# A nanobody against the acidic face of a DUF2004 domain

An acidic protein surface poses a chemical problem: its carboxylates are well hydrated, and a binder that covers them must make up for the water they lose. The site on this target, a DUF2004 domain-containing protein from Clostridia, is largely helical and mixes such groups with aromatic and aliphatic side chains. The binder is a nanobody (VHH) of 124 residues, with binding loops CDR1, CDR2 and CDR3.

Target sequence: MNITEILNILDENNLSEIEELRSEEDLLLVKFYFDFDEDVLNAAKAYANEESDYEFESIEWIKEYFIPYLYDFANDEVLSIIEEIVDELDVSGEIMAFQMDSNNSNYVQFMALFTNGLDDITIEEVVKDFI

Starting nanobody: QVQLQESGGGLVQAGESLRLSCAASGGTFTAYNMGWFRQAPGKEREFVASITAVFGRTYAMDFVKGRFTISRDNSKNTLYLQMNSLKPEDTAVYYCAAIDPSLLSRRPSSYDYWGQGTQVTVSS

Structure prediction before any mutation:
């Protein structure tokens, strides 16, 4: 499995603080962050304001509209990058987003698992050693 | 906390179609990713399909791909499963479930809220 090229693709797609947690010939577990720019944060706010009757920045506004928008956006963007790697390098890939910091909505932490020929290993099982 | 109630199950013949609904109440439907699971007698509960909260991206198991379509209508707080070309092996209790939007999971243990289930029986 071409680990160097996997890491290059992640870096080229502006994922930040890429860290290899486990690196073997046919298995790579990486941690990285997806950072929201101002336009995405403003879109999440507009969505929460338009779709809810809750007050701006209330607990319900944040938890039920603003944060779910950010997760969905980040998951969709990160999955697109993972699919590029899977297709180009003929590997399997999975992702897991981590719970956002209650005091910081500027990023989502991810872990991604890439494997070649290991069809009985899941990201949920591998991640347990690192949380 | 959200409460979930399935409907639309019943007895059908092989090759027919059925549409399941899952009504959400007591919480904000758009705060959750949603999934359908099924459990045949004597078997463990298994993932069928899921859909994300806001952008509606869908994931489905290969055994139903092309036959079942998951969808959601956030204005009605309702999740759907359109089941076409039904087979006797699709006979099961079908459950809808809700999960924190940070998780993309096929594991039943990851889902926080569950409906009571609706029986689907497919005769040959």
């Amino acid at each position: 499995m071409n680990i160097t090229e996997i890491l290059n693709i992640l870096d080229e797609n502006n994922l930040s603080e890429i860290e290899e947690l486990r690196s073997e010939e046919d298995l790579l577990l990486v941690k990285f962050y997806f950072d929201f720019d101002e336009d995405v944060l403003n879109a999440a706010k507009a969505y929460a304001n338009e779709e809810s009757d809750y007050e701006f920045e209330s607990i319900e506004w944040i938890k039920e509209y603003f944060i779910p928008y950010l997760y969905d956006f980040a998951n969709d963007e990160v999955l697109s990058i993972i699919e590029e790697i899977v297709d180009e390098l003929d590997v399997s890939g999975e992702i897991m987003a981590f719970q956002m910091d209650s005091n910081n909505s500027n990023y989502v932490q991810f872990m991604a698992l890439f494997t070649n020929g290991l069809d009985d290993i899941t990201i949920e099982e591998v991640v347990k050693d690192f949380i | 906390q959200v409460q979930l109630q399935e409907s639309g199950g019943g007895l059908v013949q092989a090759g027919e179609s059925l549409r399941l609904s899952c009504a959400a109440s007591g919480g904000t439907f758009t705060a959750y990713n949603m999934g359908w699971f099924r459990q045949a007698p004597g078997k463990e509960r298994e993932f069928v399909a899921s859909i994300t909260a806001v952008f509606g991206r869908t994931y489905a198991m290969d055994f139903v791909k092309g036959r079942f379509t998951i969808s959601r209508d956030n204005s009605k707080n309702t999740l759907y499963l359109q089941m076409n070309s039904l087979k006797p092996e699709d006979t099961a209790v079908y459950y809808c479930a809700a999960i924190d939007p940070s998780l993309l999971s096929r594991r039943p243990s990851s889902y926080d809220y569950w409906g009571q289930g609706t029986q689907v029986t497919v005769s040959s």

All structures and outcomes here are computed predictions, and none is confirmed by experiment. Numbering is sequential along each chain and follows no antibody scheme. Each round changes the best nanobody so far, called the working design, and only changes that improve it are carried forward.

## CDR3 and CDR2 at the starting interface

Round 1 puts lysine in place of Arg107, a CDR3 residue with no stable contact with the target. The predicted affinity trails that of the starting design by a wide margin. The variant has no reliable binding pose, and the starting contacts do not explain why.

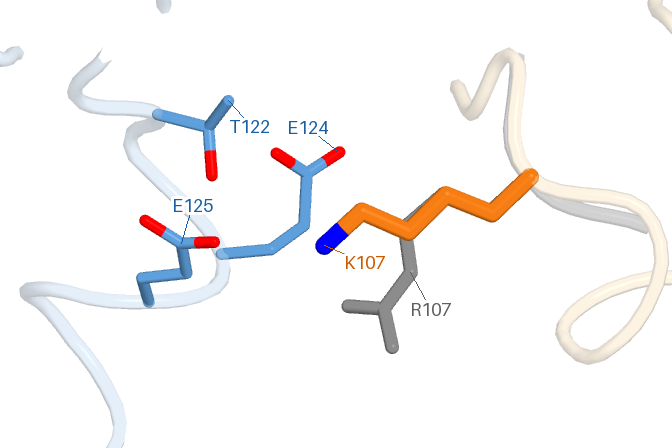
Lysine in place of Arg107, laid onto the earlier design's pose, with the old side chain gray, the new one orange and target Thr122, Glu124 and Glu125 blue. Throughout, dashed lines are the polar contacts of just the one model drawn; the text follows the consensus of the predictions, so the two can differ.

Round 2 puts tyrosine in place of Arg57, asparagine in place of Tyr59 and tyrosine in place of Ser102. Arg57 forms salt bridges with target Asp76 and Glu83 and, like Tyr59, rests on target Leu79, while Ser102 lies against target Tyr71. This variant is predicted to bind worse. Its placement is uncertain, and although lost charge pairing is a plausible cause, the changes cannot be separated.

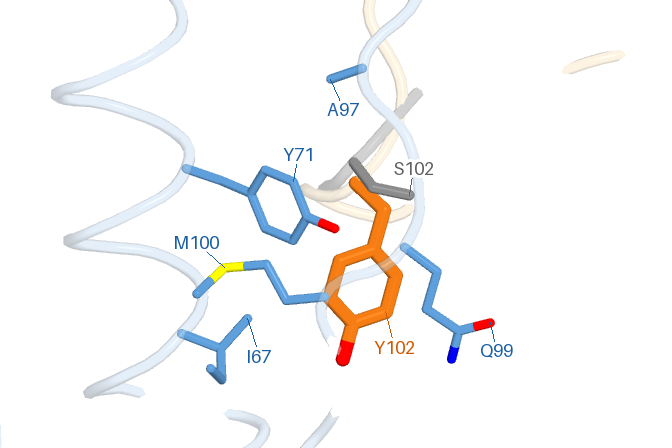
Tyrosine in place of Ser102, with target Ile67, Tyr71, Ala97, Gln99 and Met100.

Round 3 puts glutamate in place of Pro108, which makes no lasting contact with the target. With it introduced, the predicted affinity rises, and the variant becomes the working design. Glu108 makes no lasting contact either, so the benefit may be indirect, perhaps because removing the proline ring lets CDR3 settle differently.

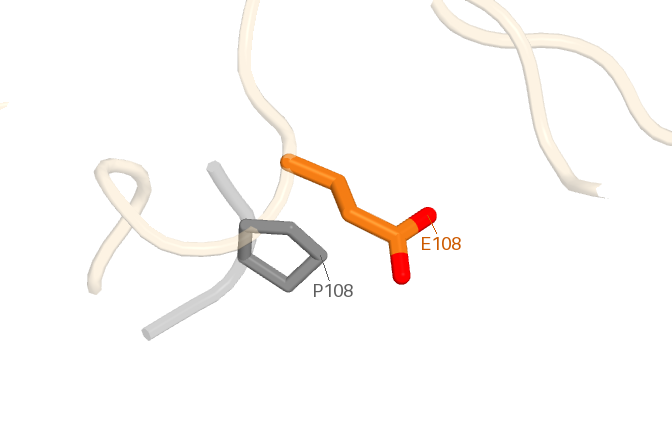
Glutamate in place of Pro108, with no target residue close enough to draw.

Round 4 puts glycine in place of Phe55, phenylalanine in place of Tyr59 and lysine in place of Arg107. Phe55 sits against target Tyr69, Asp72 and Phe73, and its backbone hydrogen-bonds to that aspartate. Tyr59 meets target Leu79, and Arg107 now lies on target Thr122 and Glu124. The modelled hold on the target loosens greatly, and no dependable pose emerges. Removing the ring of Phe55 probably costs packing, but Lys107 is damaging even alone in round 1.

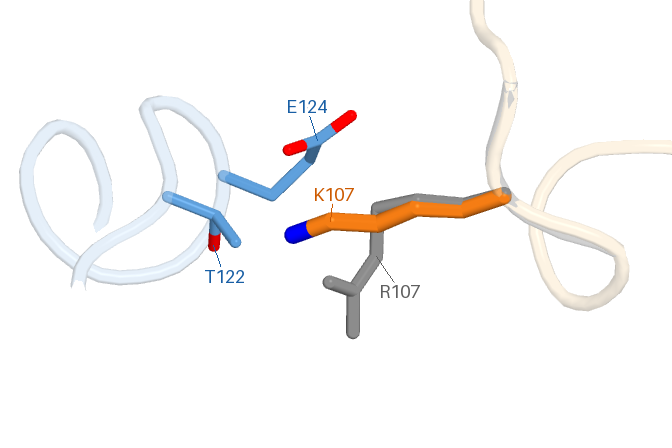
Lysine in place of Arg107, laid onto the earlier design's pose, with target Thr122 and Glu124.

Round 5 puts valine in place of Leu104, which touches target Asn75. The target is predicted to be engaged about as well as by the working design, so leucine stays. Val104 reaches target Asn75 and Leu79. Elsewhere, binder Arg57 gains a hydrogen bond to target Ser80, while binder Val54 loses contact with target Pro68. These shifts may roughly cancel.

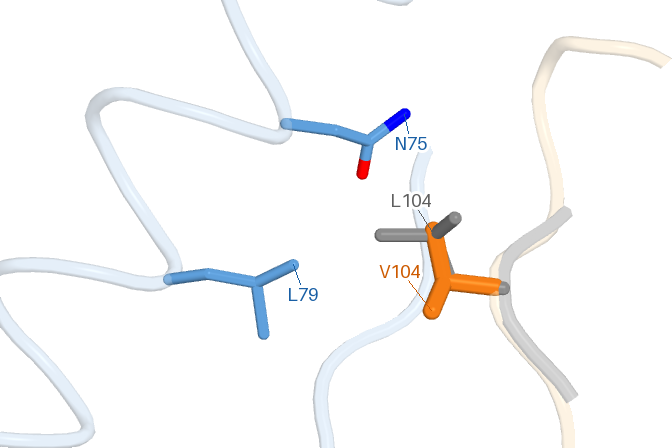
Valine in place of Leu104, with target Asn75 and Leu79.

## The loops along the helical face

Round 6 puts isoleucine in place of Thr30, a CDR1 residue that only grazes target Tyr47, Glu64, Tyr65 and Pro68. Introducing it sharply decreases the predicted affinity. The nanobody can no longer be placed reliably, which suggests that this position suits a smaller or more polar side chain.

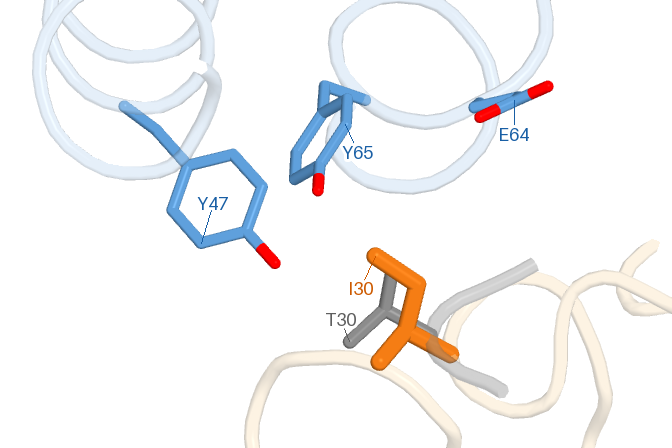
Isoleucine in place of Thr30, with target Tyr47, Glu64 and Tyr65.

Round 7 puts serine in place of Pro101, arginine in place of Ser105 and lysine in place of Arg107. Pro101 rests on target Pro68 and Tyr71, Ser105 brushes target Glu124, and Arg107 lies on target Thr122 and Glu124. The computed affinity falls far short of the working design's. No trustworthy pose results, and the presence of Lys107 prevents any separate judgment of the other changes.

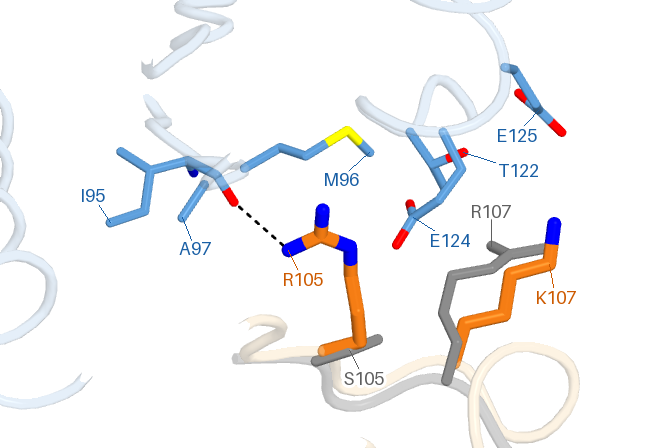
Arginine in place of Ser105 and lysine in place of Arg107, with target Ile95, Met96, Ala97, Thr122, Glu124 and Glu125.

Round 8 puts valine in place of Thr52, which hydrogen-bonds from CDR2 to target Asp72. This variant is expected to bind worse. Val52 still touches the aspartate but cannot bond to it, while binder Thr30 gains a hydrogen bond to the backbone of target Glu64 and contact with target Tyr65. Valine is nearly the shape of threonine, with a methyl replacing the hydroxyl, so the likely cost is a covered carboxylate deprived of a partner.

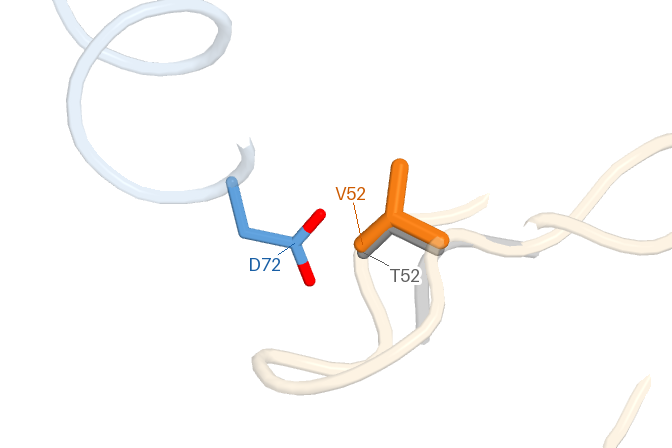
Valine in place of Thr52, with target Asp72.

Round 9 puts arginine in place of Ala53, which has only glancing contact with target Asp72. With it introduced, the predicted affinity falls steeply, and the binding pose becomes uncertain. The charge looks complementary, but this part of CDR2 may lack room for so long a side chain.

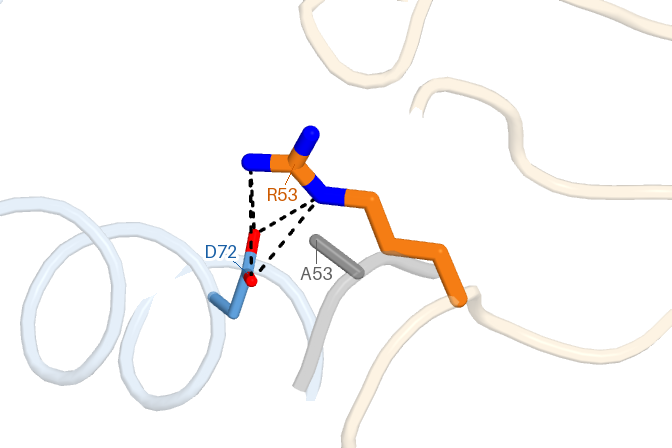
Arginine in place of Ala53, with target Asp72.

Round 10 puts isoleucine in place of Thr28, alanine in place of Ser102 and valine in place of Leu104. Thr28 lies against target Glu64 and Tyr65 and hydrogen-bonds to the glutamate. Ser102 touches target Tyr71, and Leu104 touches target Asn75. The modelled hold tightens greatly, and all three changes enter the working design.

Ile28 rests on target Glu64 without the hydrogen bond, and Val104 stays on target Asn75. Ala102 keeps the contact with target Tyr71 and adds a backbone hydrogen bond to target Asn75, which may reflect a better seated CDR3. Val104 alone makes little difference in round 5, so the gain probably needs one or both of the other changes.

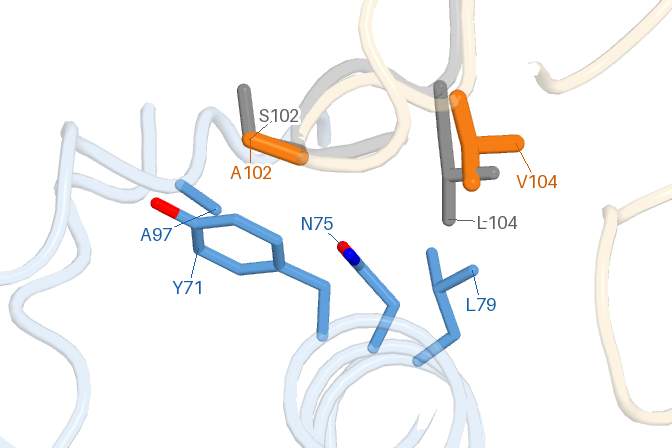
Alanine in place of Ser102 and valine in place of Leu104, with target Tyr71, Asn75, Leu79 and Ala97.

## The patch around target Glu94 and Glu124

Round 11 puts lysine in place of Arg107, which now forms salt bridges with target Glu94 and Glu124 and lies against target Thr122. The target is predicted to be engaged far less well than by the working design. Lys107 finds no stable contact, binder Ala31 leaves target Glu64, and binder Ala102 loses its bond to target Asn75. Positive charge alone seems insufficient: arginine's broad guanidinium group can probably span the carboxylates in a way that lysine's amine cannot.

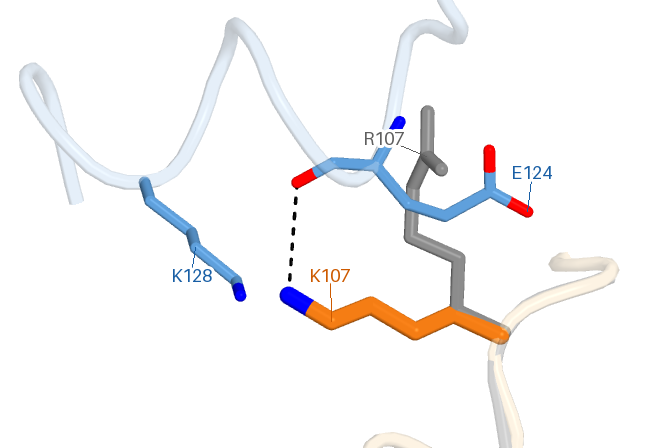
Lysine in place of Arg107, with the old binder laid onto the new pose and target Glu124 and Lys128 drawn.

Round 12 puts aspartate in place of Ala53, lysine in place of Arg107 and proline in place of Ser110. The Ala53 backbone now hydrogen-bonds to target Asp72, Arg107 bridges target Glu94 and Glu124, and Ser110 skims the latter. Introducing these changes greatly decreases the predicted affinity and leaves no credible pose. Asp53 may repel target Asp72, although Lys107 could account for the loss by itself.

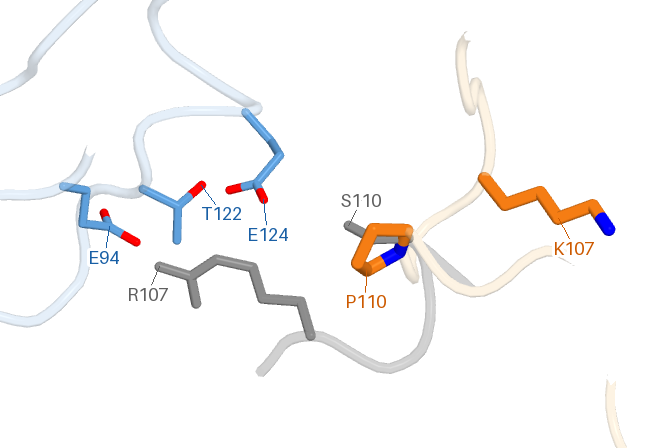
Lysine in place of Arg107 and proline in place of Ser110, laid onto the earlier design's pose, with target Glu94, Thr122 and Glu124.

Round 13 starts from the same contacts and puts serine in place of both Ala53 and Arg107, with glycine in place of Ser110. The predicted affinity lags far behind that of the working design. Ser53 preserves the backbone bond to target Asp72, but Ser107 only brushes target Glu124, Gly110 has no lasting contact, and binder Ala31 again leaves target Glu64. The missing salt bridges are the likeliest cause, though they are not isolated here.

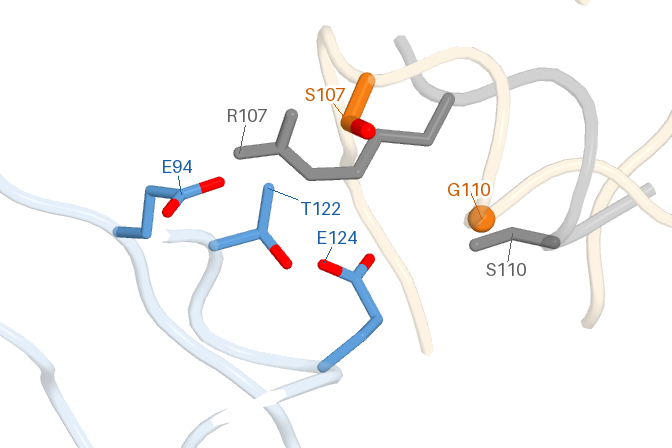
Serine in place of Arg107 and glycine in place of Ser110, with target Glu94, Thr122 and Glu124.

## The central contacts and their loop neighbours

Round 14 puts tyrosine in place of Ala31, valine in place of Thr52 and isoleucine in place of Pro101. Ala31 touches target Glu64, Thr52 hydrogen-bonds to target Asp72, and Pro101 rests on target Pro68 and Tyr71. The computed hold loosens greatly.

Tyr31 reaches target Lys63 and Glu64, Ile101 keeps the proline's partners, and binder Thr30 gains a bond to the backbone of target Glu64. Val52 again touches target Asp72 without a hydrogen bond, which probably contributes. The drop is larger than in round 8, so the bulkier side chains may add a cost, although the working design also differs.

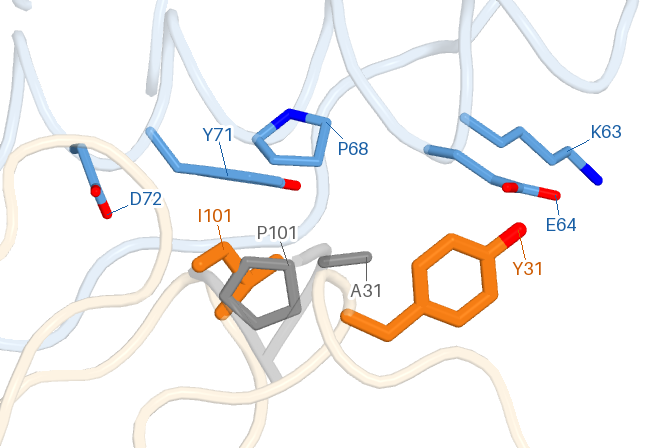
Isoleucine in place of Pro101 and tyrosine in place of Ala31, with target Lys63, Glu64, Pro68, Tyr71 and Asp72.

Round 15 puts leucine in place of Phe29 and serine in place of both Asp100 and Leu103. Phe29 and Asp100 have no stable target contact, and Leu103 just grazes target Met96 and Ala97. With these introduced, the predicted affinity rises, and all three are carried forward.

None of the new residues has a persistent partner on the target. Instead, binder Ile28 gains contact with target Tyr65, and the backbone of binder Pro101 bonds to target Asn75. Binder Ala53 loses its bond to target Asp72, and binder Tyr59 leaves target Leu79. The gain may come from repositioned loops, and no single change can be credited.

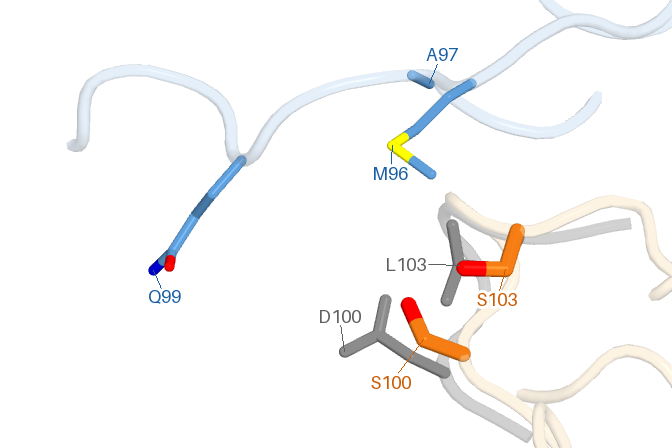
Serine in place of both Leu103 and Asp100, with target Met96, Ala97 and Gln99.

Round 16 puts alanine in place of Ile99, which sits near the start of CDR3 without lasting target contact. The modelled hold tightens, and the change is kept. Ala99 has no lasting contact either, so the contacts do not explain the gain, though a smaller side chain may ease packing within the nanobody.

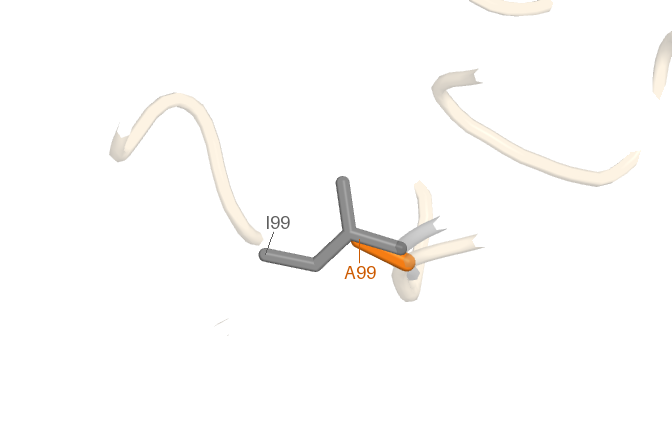
Alanine in place of Ile99, with no target residue close enough to draw.

Round 17 puts alanine in place of Gly56, which lightly touches target Asp72. The target is predicted to be engaged about as well as before, so glycine stays. Ala56 makes the same marginal contact, suggesting that the added methyl group is tolerated but contributes little.

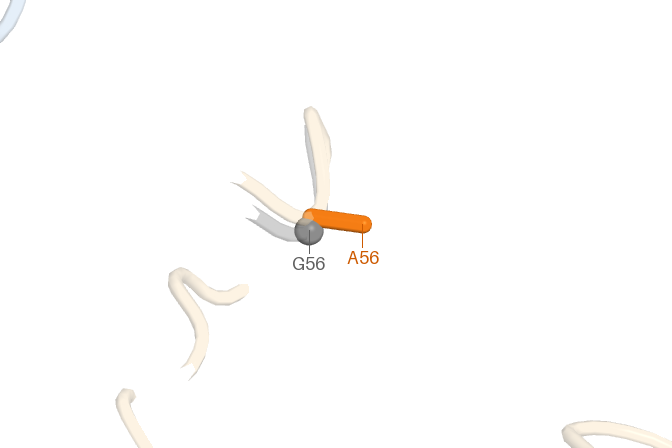
Alanine in place of Gly56, with no target residue close enough to draw.

## The whole interface

The best design overall comes from round 16. It carries Ile28, Leu29, Ala99, Ser100, Ala102, Ser103, Val104 and Glu108, has a confidently modelled interface, and is predicted to bind far better than the starting nanobody.

Final nanobody: QVQLQESGGGLVQAGESLRLSCAASGGILTAYNMGWFRQAPGKEREFVASITAVFGRTYAMDFVKGRFTISRDNSKNTLYLQMNSLKPEDTAVYYCAAASPASVSRRESSYDYWGQGTQVTVSS

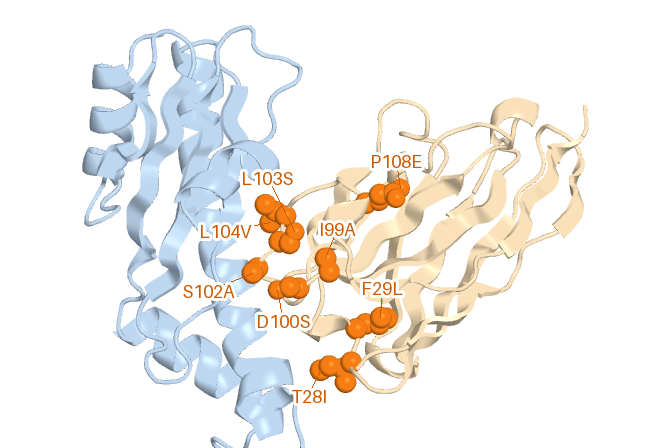
The whole final complex, with the target pale blue, the binder pale orange and the side chains that differ from the start as orange spheres.

The predictions favor a binder that covers the target's helical face with nonpolar side chains while supplying hydrogen bonds through its backbone. In CDR2, Val54 and Phe55 together cover target Tyr47, Pro68, Tyr69 and Phe73, and their backbones bond to target Asp72. In CDR3, the compact Pro101 and Ala102 lie on target Tyr71 and bond through the backbone to target Asn75, while Val104 meets target Leu79 and Ile95. In CDR1, Ile28 and Ala31 rest on target Glu64.

Arginines supply the charge pairing. Binder Arg57 pairs with target Asp76, although it is never changed alone. The evidence is strongest for binder Arg107, which bridges target Glu94 and Glu124 beside the hydrogen bond from binder Ser105 to target Glu124. Away from direct contact, the predictions prefer alanine to isoleucine at binder position 99 and glutamate to proline at 108.

The predictions argue against replacing binder Arg107, even with lysine, and against removing the hydroxyl of Thr52. They also favor keeping binder Thr30 and Ala53 small, since the larger side chains tried there bring large predicted losses.